# Designing a minibinder against a Parabacteroides sugar-binding domain

The chemical problem at this site was to cover exposed aromatic and aliphatic side chains while accommodating the polar groups among them. The target was a glycosyl hydrolase family 2 sugar-binding domain-containing protein from Parabacteroides, and the binder had 63 residues. All structures and binding outcomes described here were computed, not measured.

Target sequence: MSVKNHFITNCNPEDEIRIQATFEANGRTPWLWNPETGERTPYPVSSGSTLQIDLGPAASKLIVFEETKGAKISIPALPLQSSSPVELNGWTVRMAHVNGESAKRELDTLVDFSANPETQSFSGDLYYEKTVDNAAGFNYLDLGKVYGVSEVTLNGEKLGCKWYGNRVYQLPEHLAKAPVKSLQIKITTTVGNYLKGTPENKIGQAWTHHQKWAPTGMLGPVKLM

Starting binder: MLPEQIRISYVLHAIAELRVAEPADGKPSPEVLRKARRLLFQAGYFDLPVPESVREYLRRYFR

In silico complex, binder last:
């Protein structure tokens, strides 16, 4: 018996959609899978075998109908309350280039590194660091606009990795209560800009010669909330 | 060129096909592997900022 899966995508990059869809259940119940991890949670049914599917801009969901016997309904955790936002400015960034070079900058304003000829060929890891005093009582960190894979480390604890969608990290209670927050935000790029900027690499040039420089970095605004 | 978020959905779709196909013996059919590879190609996978955990997962099946 084959597994019935439904990968559903909102192809509109600007607007959310909300749809209702009726599926053939065949004694199975719908589950929402995280395709990145394989983790699964029960998906709510509006009525019968009809699902309400909400998708933000360009978002997708993987819904799989599975046999689940004796499953208990979990009460969802209450959403945590956000505080009045505090914008975080003044970052030290270390640029660890794939070519082995490293450079350090102090940024009053967050920038797209591809916008400057001196940095536009950068590829690698960007380590943004800041210590925030009097920082108790924030449940969320929002990185704002980010180009790349973001990973937040707060007081030495990794909070996870994001690479699309909103870049909002929910803080565990013990970190939310911490009065001093030492932040490291790692942004990892593709190698595309390095390859485009390296004329002697013929394979890289073949892949990149028609591409624009890819936007690079964390542009914020970065906020505790 | 497709918006980056749509290209990412192609990568997620490729992963979804692979994960759904794994449950019994952990080896997707050649048809599933071809579909996943096509989705990754359409995404421009090597030109996307993809987490290492995702790259490690895809390496199980490609290369």
């Amino acid at each position: 018996m084959s597994v019935k899966n439904h990968f559903i995508t909102n192809c509109n990059p600007e607007d959310e959609i909300r749809i209702q869809a009726t599926f053939e259940a065949n004694g199975r119940t719908p589950w929402l899978w995280n395709p990145e991890t394989g983790e699964r949670t029960p998906y709510p049914v509006s009525s019968g075998s009809t699902l309400q599917i909400d998708l933000g801009p360009a978002a997708s969901k993987l819904i799989v109908f599975e046999e689940t016997k004796g499953a208990k309904i979990s009460i969802p955790a209450l959403p945590l309350q956000s505080s009045s936002p505090v914008e975080l400015n003044g970052w030290t960034v270390r640029m660890a280039h794939v070519n082995g070079e490293s450079a350090k900058r102090e940024l009053d304003t967050l920038v797209d590194f591809s916008a400057n000829p001196e940095t536009q060929s950068f590829s690698g890891d960007l380590y943004y660091e800041k210590t925030v005093d009097n920082a108790a009582g924030f449940n969320y960190l929002d990185l704002g606009k980010v180009y790349g894979v973001s990973e937040v480390t707060l007081n030495g604890e990794k909070l996870g990795c994001k690479w699309y969608g909103n870049r909002v990290y929910q803080l565990p209670e013990h970190l939310a209560k911490a009065p001093v927050k030492s932040l490291q935000i790692k942004i990892t790029t593709t190698v595309g800009n390095y390859l485009k900027g390296t004329p002697e690499n013929k394979i890289g040039q073949a892949w990149t010669h028609h591409q624009k420089w890819a936007p690079t970095g964390m542009l914020g605004p970065v906020k505790l909330m | 060129m497709l918006p980056e978020q749509i290209r990412i959905s192609y990568v997620l779709h490729a992963i979804a096909e692979l994960r759904v196909a794994e449950p019994a013996d952990g080896k997707p059919s050649p048809e599933v592997l071809r579909k996943a590879r096509r989705l990754l190609f359409q995404a421009g996978y090597f030109d996307l900022p993809v987490p290492e955990s995702v790259r490690e997962y895809l390496r199980r099946y490609f290369r």

The binder's first helix lay across the target's Phe7, Pro35, Trp163 and Tyr164, and a later loop also reached Trp163. Each variant carried mutations in the binder and was compared with the baseline, the best design so far.

1. Ala16 to Leu, with Val54 to Asn, made predicted binding much weaker. Ala16 had rested against the target's Phe7 and Leu62, while Val54, in the third helix, had grazed its Glu36 and Trp163. The variant could not be placed reliably. Leucine may have crowded the interface, but neither mutation was tested alone.

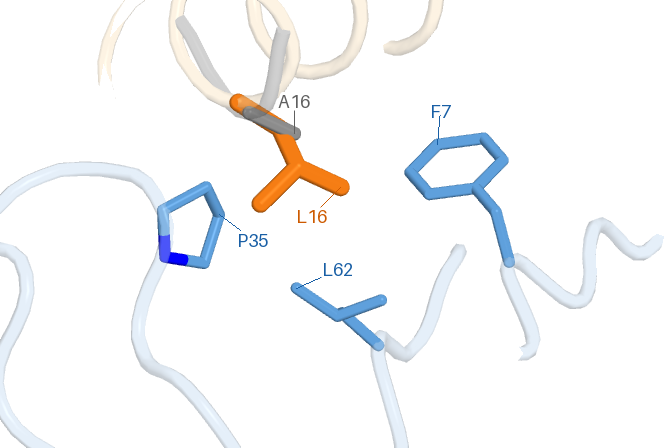
Ala16 to Leu beside the target's Phe7, Pro35 and Leu62, with the old side chain gray, the new one orange and target residues blue. Throughout, dashed lines are the polar contacts of just the one model drawn; a bond that most other predictions lack is treated as absent in the text.

2. Ser9 to Asn was predicted to be neutral. Serine had only brushed the target, whereas the longer amide met its Thr9 and hydrogen-bonded to Ser60 and the Ala58 backbone. Binder Pro3 meanwhile lost the target's Pro13, and the baseline stayed unchanged.

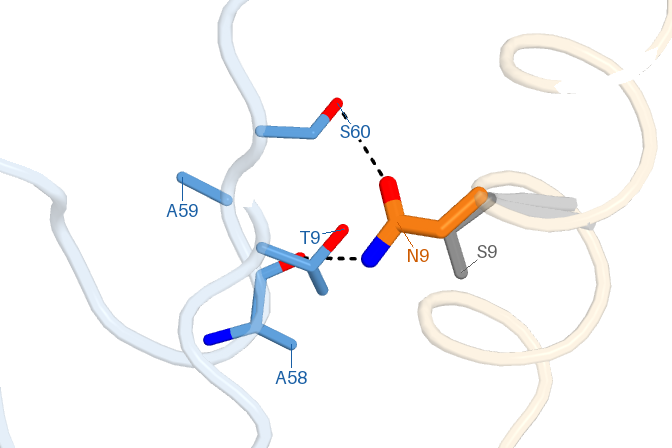
Ser9 to Asn near the target's Thr9, Ala58 and Ser60.

3. Ile8 to Gln, with Ser9 to Asn, raised computed binding, and both entered the baseline. Glutamine kept isoleucine's contacts with the target's Trp163 and Tyr164 and added a hydrogen bond to the Trp163 backbone. Asn9 bonded as before, and binder Asp47 gained a hydrogen bond to the target's Thr190. Since Asn9 alone had been neutral, Gln8 apparently made the difference, possibly in concert with it.

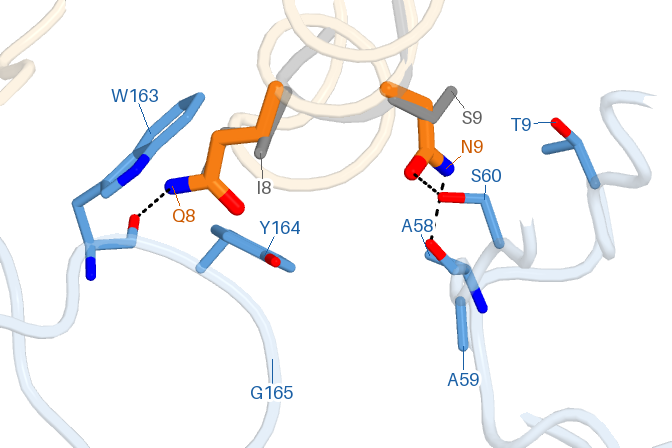
Ile8 to Gln and Ser9 to Asn with the target's Ala58, Ser60, Trp163 and Tyr164.

4. Gln5 to Arg was predicted to bind worse. Both side chains touched the target's Ala58 from the binder's opening loop, but arginine brought a positive charge close to the target's Lys145. Repulsion was the likely cost.

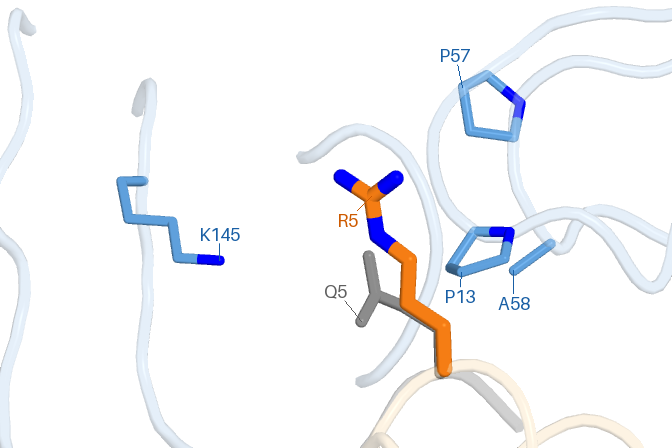
Gln5 to Arg near the target's Ala58 and Lys145.

5. Gln8 to Val, with Ile15 to Met, left computed binding about level, and neither was kept. Valine retained the target's Trp163 and Tyr164 but could not hydrogen-bond to the backbone. Methionine extended position 15's reach from the target's Pro35 to Glu36. Either that bond was dispensable or the changes offset each other.

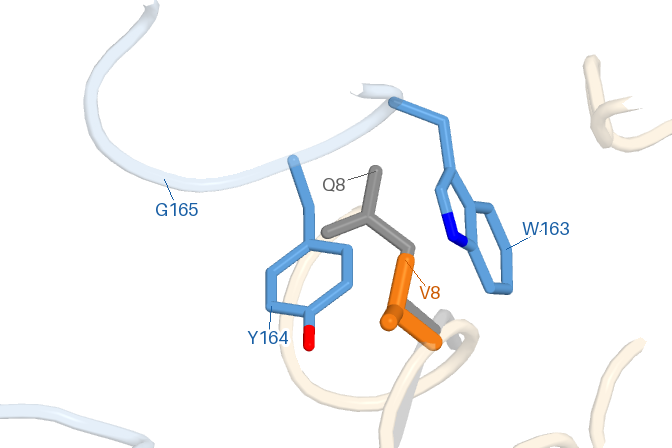
Gln8 to Val beside the target's Trp163 and Tyr164.

6. Ile6 to Arg, with Arg19 to Glu, brought a large predicted loss. Ile6 had touched the target's Cys11, and Arg19 had hydrogen-bonded to the backbone of its Pro35 and Glu36. No trustworthy binding arrangement emerged. Glutamate cannot donate such bonds and might be repelled by Glu36, though Arg6 could also have contributed.

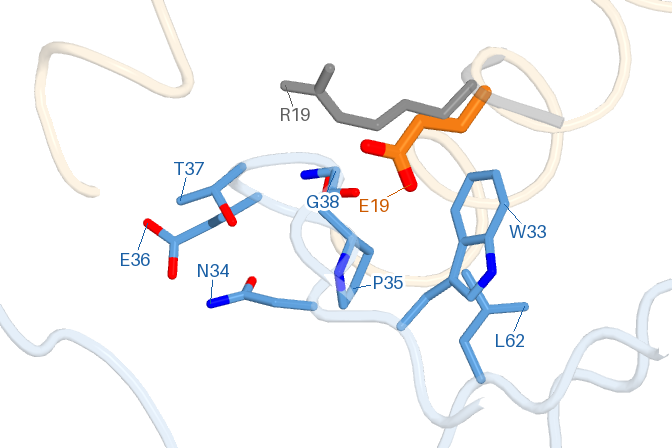
Arg19 to Glu, overlaid on the earlier design's pose, near the target's Pro35, Glu36 and Thr37.

7. Gln8 to Phe, with His13 to Val, was predicted to be strongly deleterious. Phenylalanine still met the target's Trp163 and Tyr164, without the backbone bond, and valine still met its Phe7. However, binder Asn9 lost its bond to the target's Ala58, and binder Ala16 left Phe7. These losses suggested a shifted helix, for which either mutation could have been responsible.

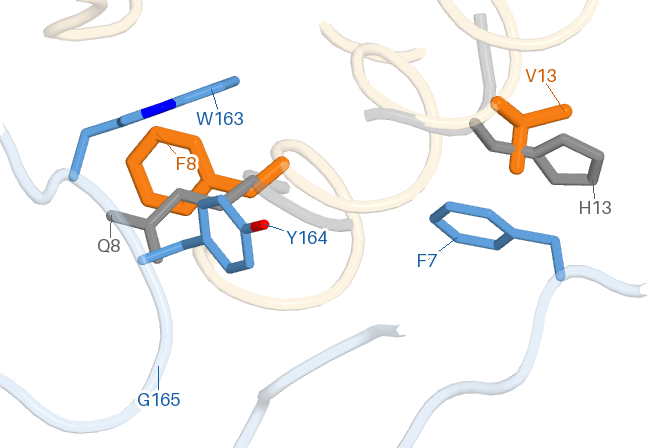
Gln8 to Phe and His13 to Val with the target's Phe7, Trp163 and Tyr164.

8. Ile15 to Met, with Asp47 to Tyr, produced no clear change in predicted binding, so the baseline stood. Methionine again reached the target's Pro35 and Glu36. In the loop, tyrosine gave up aspartate's hydrogen bond to the target's Thr190 and only skimmed Thr190 and Trp207. That bond did not appear essential.

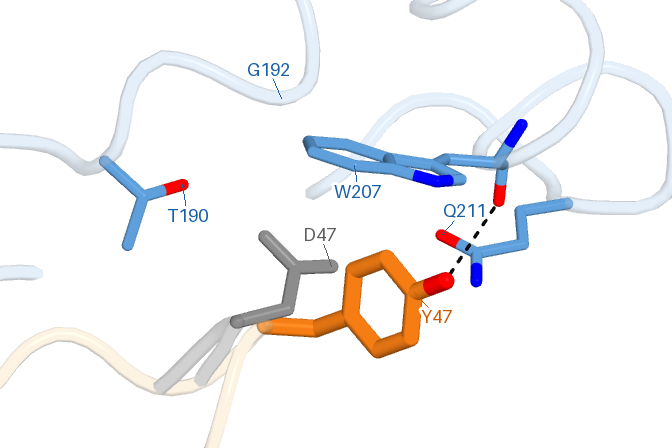
Asp47 to Tyr near the target's Thr190 and Trp207.

9. With Glu17 to Arg and Asp47 to Asn, computed binding went down. Glu17 had been in faint contact with the target's Asn5, and arginine found no lasting partner. Asn47 lacked the bond to the target's Thr190, but so had the tolerated Tyr47. The contacts therefore explained little, although both mutations made the binder more positive.

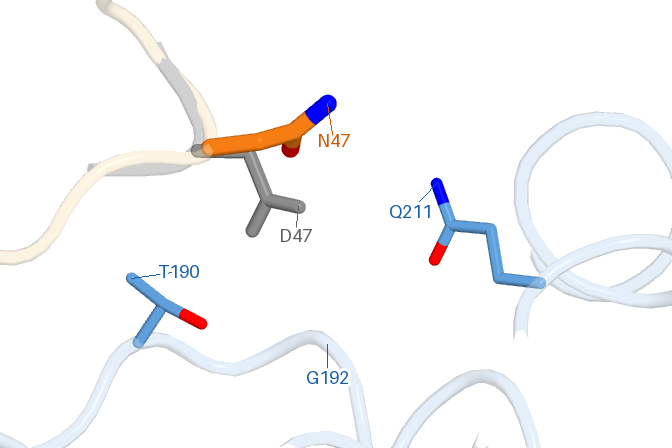
Asp47 to Asn near the target's Thr190 and Gln211.

10. Ile15 to Leu, with Pro23 to Tyr, gave a predicted gain, and both joined the baseline. Leucine kept the contact with the target's Pro35. Pro23, at the far end of the first helix, had lacked a steady partner, whereas tyrosine lay against the target's Val3, Trp33 and Glu66 and hydrogen-bonded to Glu66. Binder Arg19 also gained Trp33. The added aromatic contact was a plausible cause, but it was not separated from Leu15.

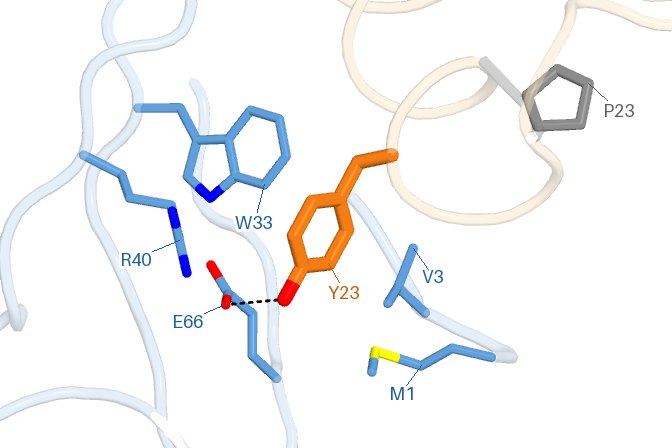
Pro23 to Tyr, with the old binder overlaid on the new pose, near the target's Val3, Trp33 and Glu66.

11. Leu12 to Val, with Leu48 to Lys, was predicted to bind far worse. Valine kept leucine's partners, the target's Phe7, Pro35, Trp163 and Tyr164, and loop position 48 remained only loosely against its Thr190. The contacts did not account for the result. Valine may have filled the space less well, or lysine may have unsettled the loop.

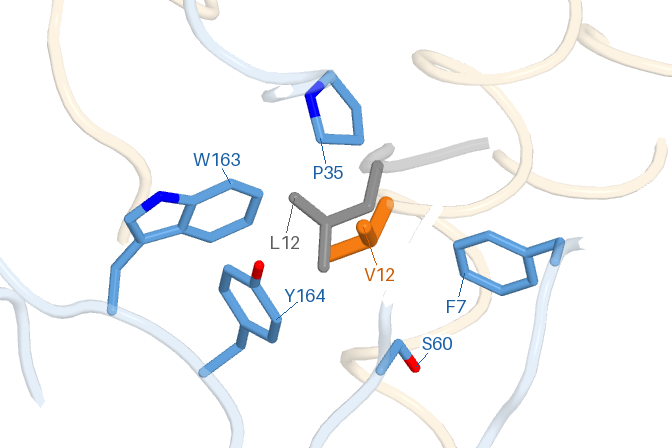
Leu12 to Val among the target's Phe7, Pro35, Trp163 and Tyr164.

12. Asn9 to Glu, with Pro51 to Met, sent computed binding sharply down. Glutamate hydrogen-bonded to the side chain and backbone of the target's Ser60 but lost the Ala58 backbone bond. Pro51 had nestled against the target's Val149, Cys161 and Trp163, and methionine held none of them. Losing this rigid, nonpolar loop residue probably mattered, though Glu9 may have shared the cost.

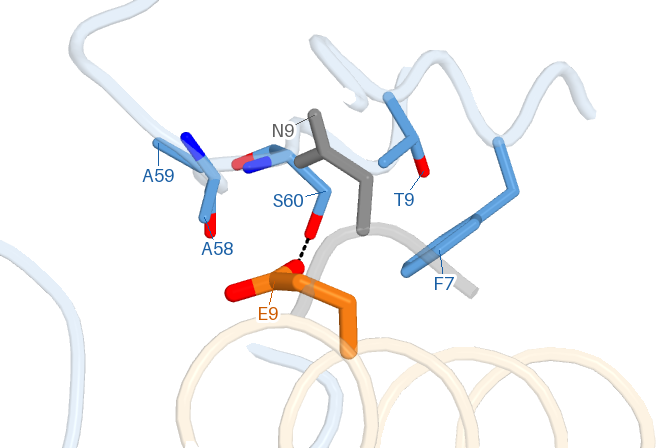
Asn9 to Glu near the target's Thr9, Ala58 and Ser60.

13. Leu48 to His alone made predicted binding much weaker. Leucine had scarcely reached the target's Thr190, while histidine made a fuller contact with its Trp163, so the contacts offered no explanation. Together with the lysine variant, this suggested that an aliphatic residue here supported the binder's own loop.

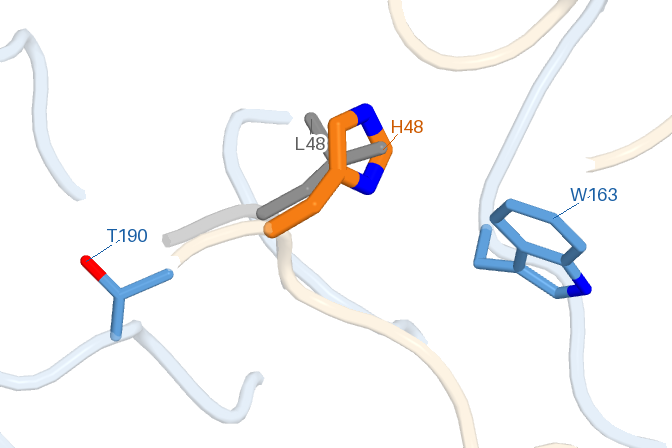
Leu48 to His near the target's Trp163 and Thr190.

14. Gln8 to His was predicted to be beneficial and was carried into the baseline. Histidine kept the target's Trp163 and Tyr164, added contact with its Ala58, and hydrogen-bonded to the backbone of Ala58 instead of Trp163. Binder Leu12 and Leu15 also gained the target's Glu36. A compact ring that can donate a hydrogen bond seemed to suit this junction of aromatic side chains and exposed backbone.

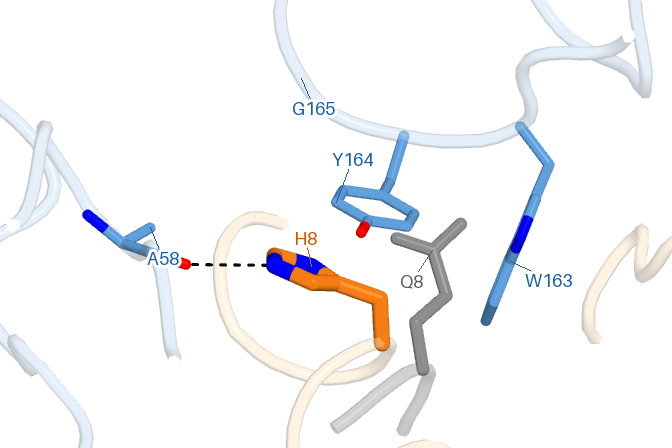
Gln8 to His with the target's Ala58, Trp163 and Tyr164.

15. Leu15 to Phe caused a large predicted loss. Both residues touched the target's Pro35 and Glu36, but binder His8 now let go of the target's Ala58 and bonded to the Trp163 backbone. Since isoleucine, methionine and leucine had all been accommodated, the bulky, rigid ring may have displaced the helix.

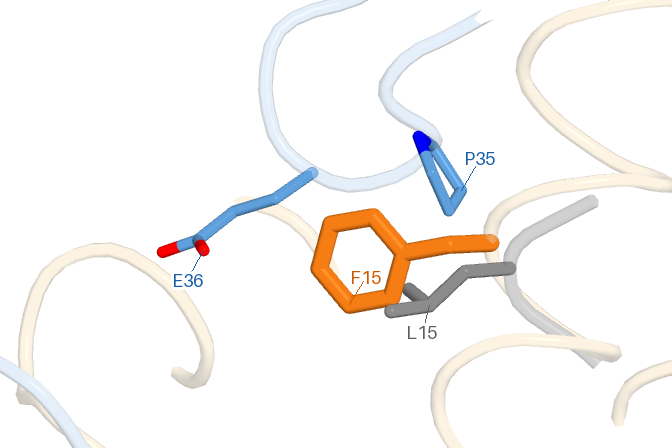
Leu15 to Phe beside the target's Pro35 and Glu36.

16. Leu12 to Ala, with Val20 to Leu, was predicted to be highly deleterious. Alanine retained only the target's Phe7, losing Pro35, Glu36, Trp163 and Tyr164. Leu20 added the target's Val3 and Val64 to valine's partners, Asn5 and Trp33. A cavity at the center of the interface was the likeliest explanation, although Leu20 was not tested alone.

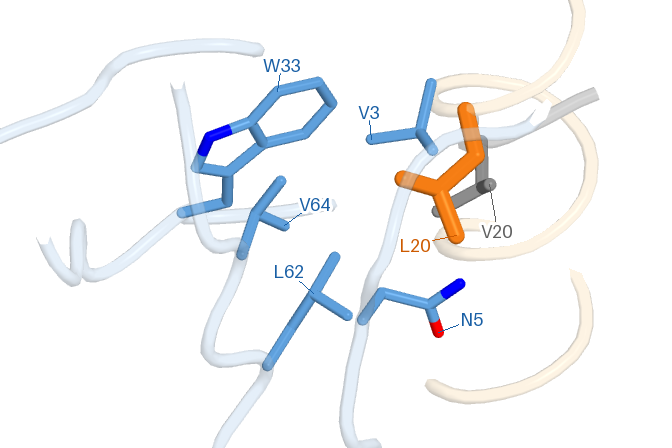
Val20 to Leu near the target's Val3, Asn5, Trp33 and Val64.

17. Val20 to Ile, with Leu48 to Ile, left predicted binding essentially unchanged, and neither was adopted. Ile20 reached the same target residues as Leu20 had, and Ile48, like leucine, only grazed the target's Trp163 and Thr190. This tolerance fitted the proposed need for an aliphatic residue at position 48.

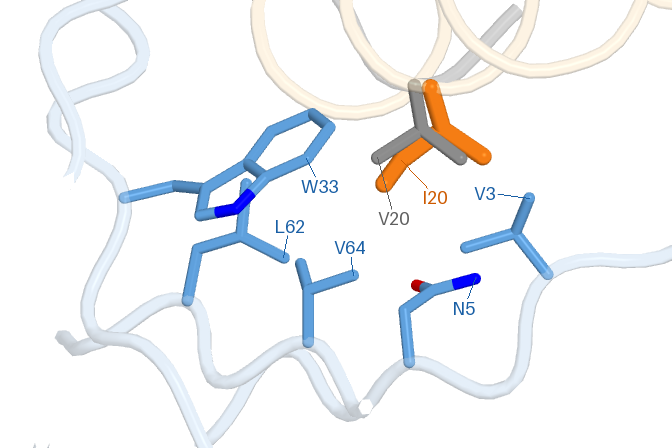
Val20 to Ile near the target's Val3, Asn5, Trp33 and Val64.

The best design was variant 14, carrying His8, Asn9, Leu15 and Tyr23. It had a confidently modelled interface and was predicted to bind far better than the start.

Final binder: MLPEQIRHNYVLHALAELRVAEYADGKPSPEVLRKARRLLFQAGYFDLPVPESVREYLRRYFR

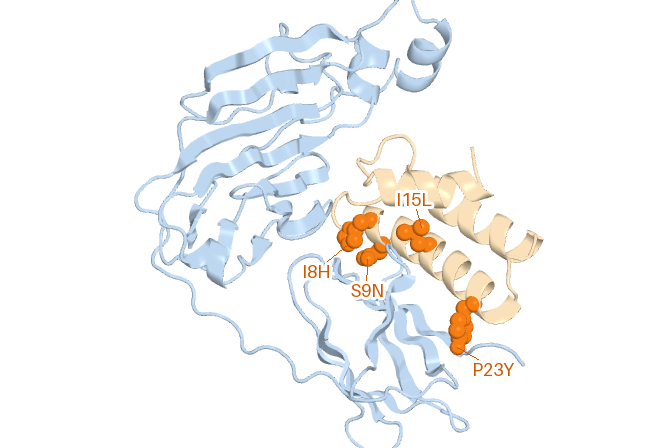
The final complex, with the target pale blue, the binder pale orange and side chains that differ from the start as orange spheres.

Along the binder's first helix, the predictions favored Leu12 among the target's Phe7, Pro35, Trp163 and Tyr164, with histidine at position 8 and asparagine at 9 bonding to the target's Ala58 backbone. They favored a nonaromatic hydrophobic residue at 15, against the target's Pro35, and Arg19 bonding to the backbone there. Small Ala16, aliphatic Val20 and aromatic Tyr23 extended the interface from the target's Phe7 to its Trp33. In the binder's loop, they favored Pro51 against the target's Trp163, and leucine or isoleucine at 48.

The clearest things to avoid, by these predictions, were arginine at binder position 5, phenylalanine at 15 and histidine at 48. Shrinking Leu12, enlarging Ala16, reversing the charge of Arg19 and replacing Pro51 also looked unfavorable, though each was tested only alongside another mutation.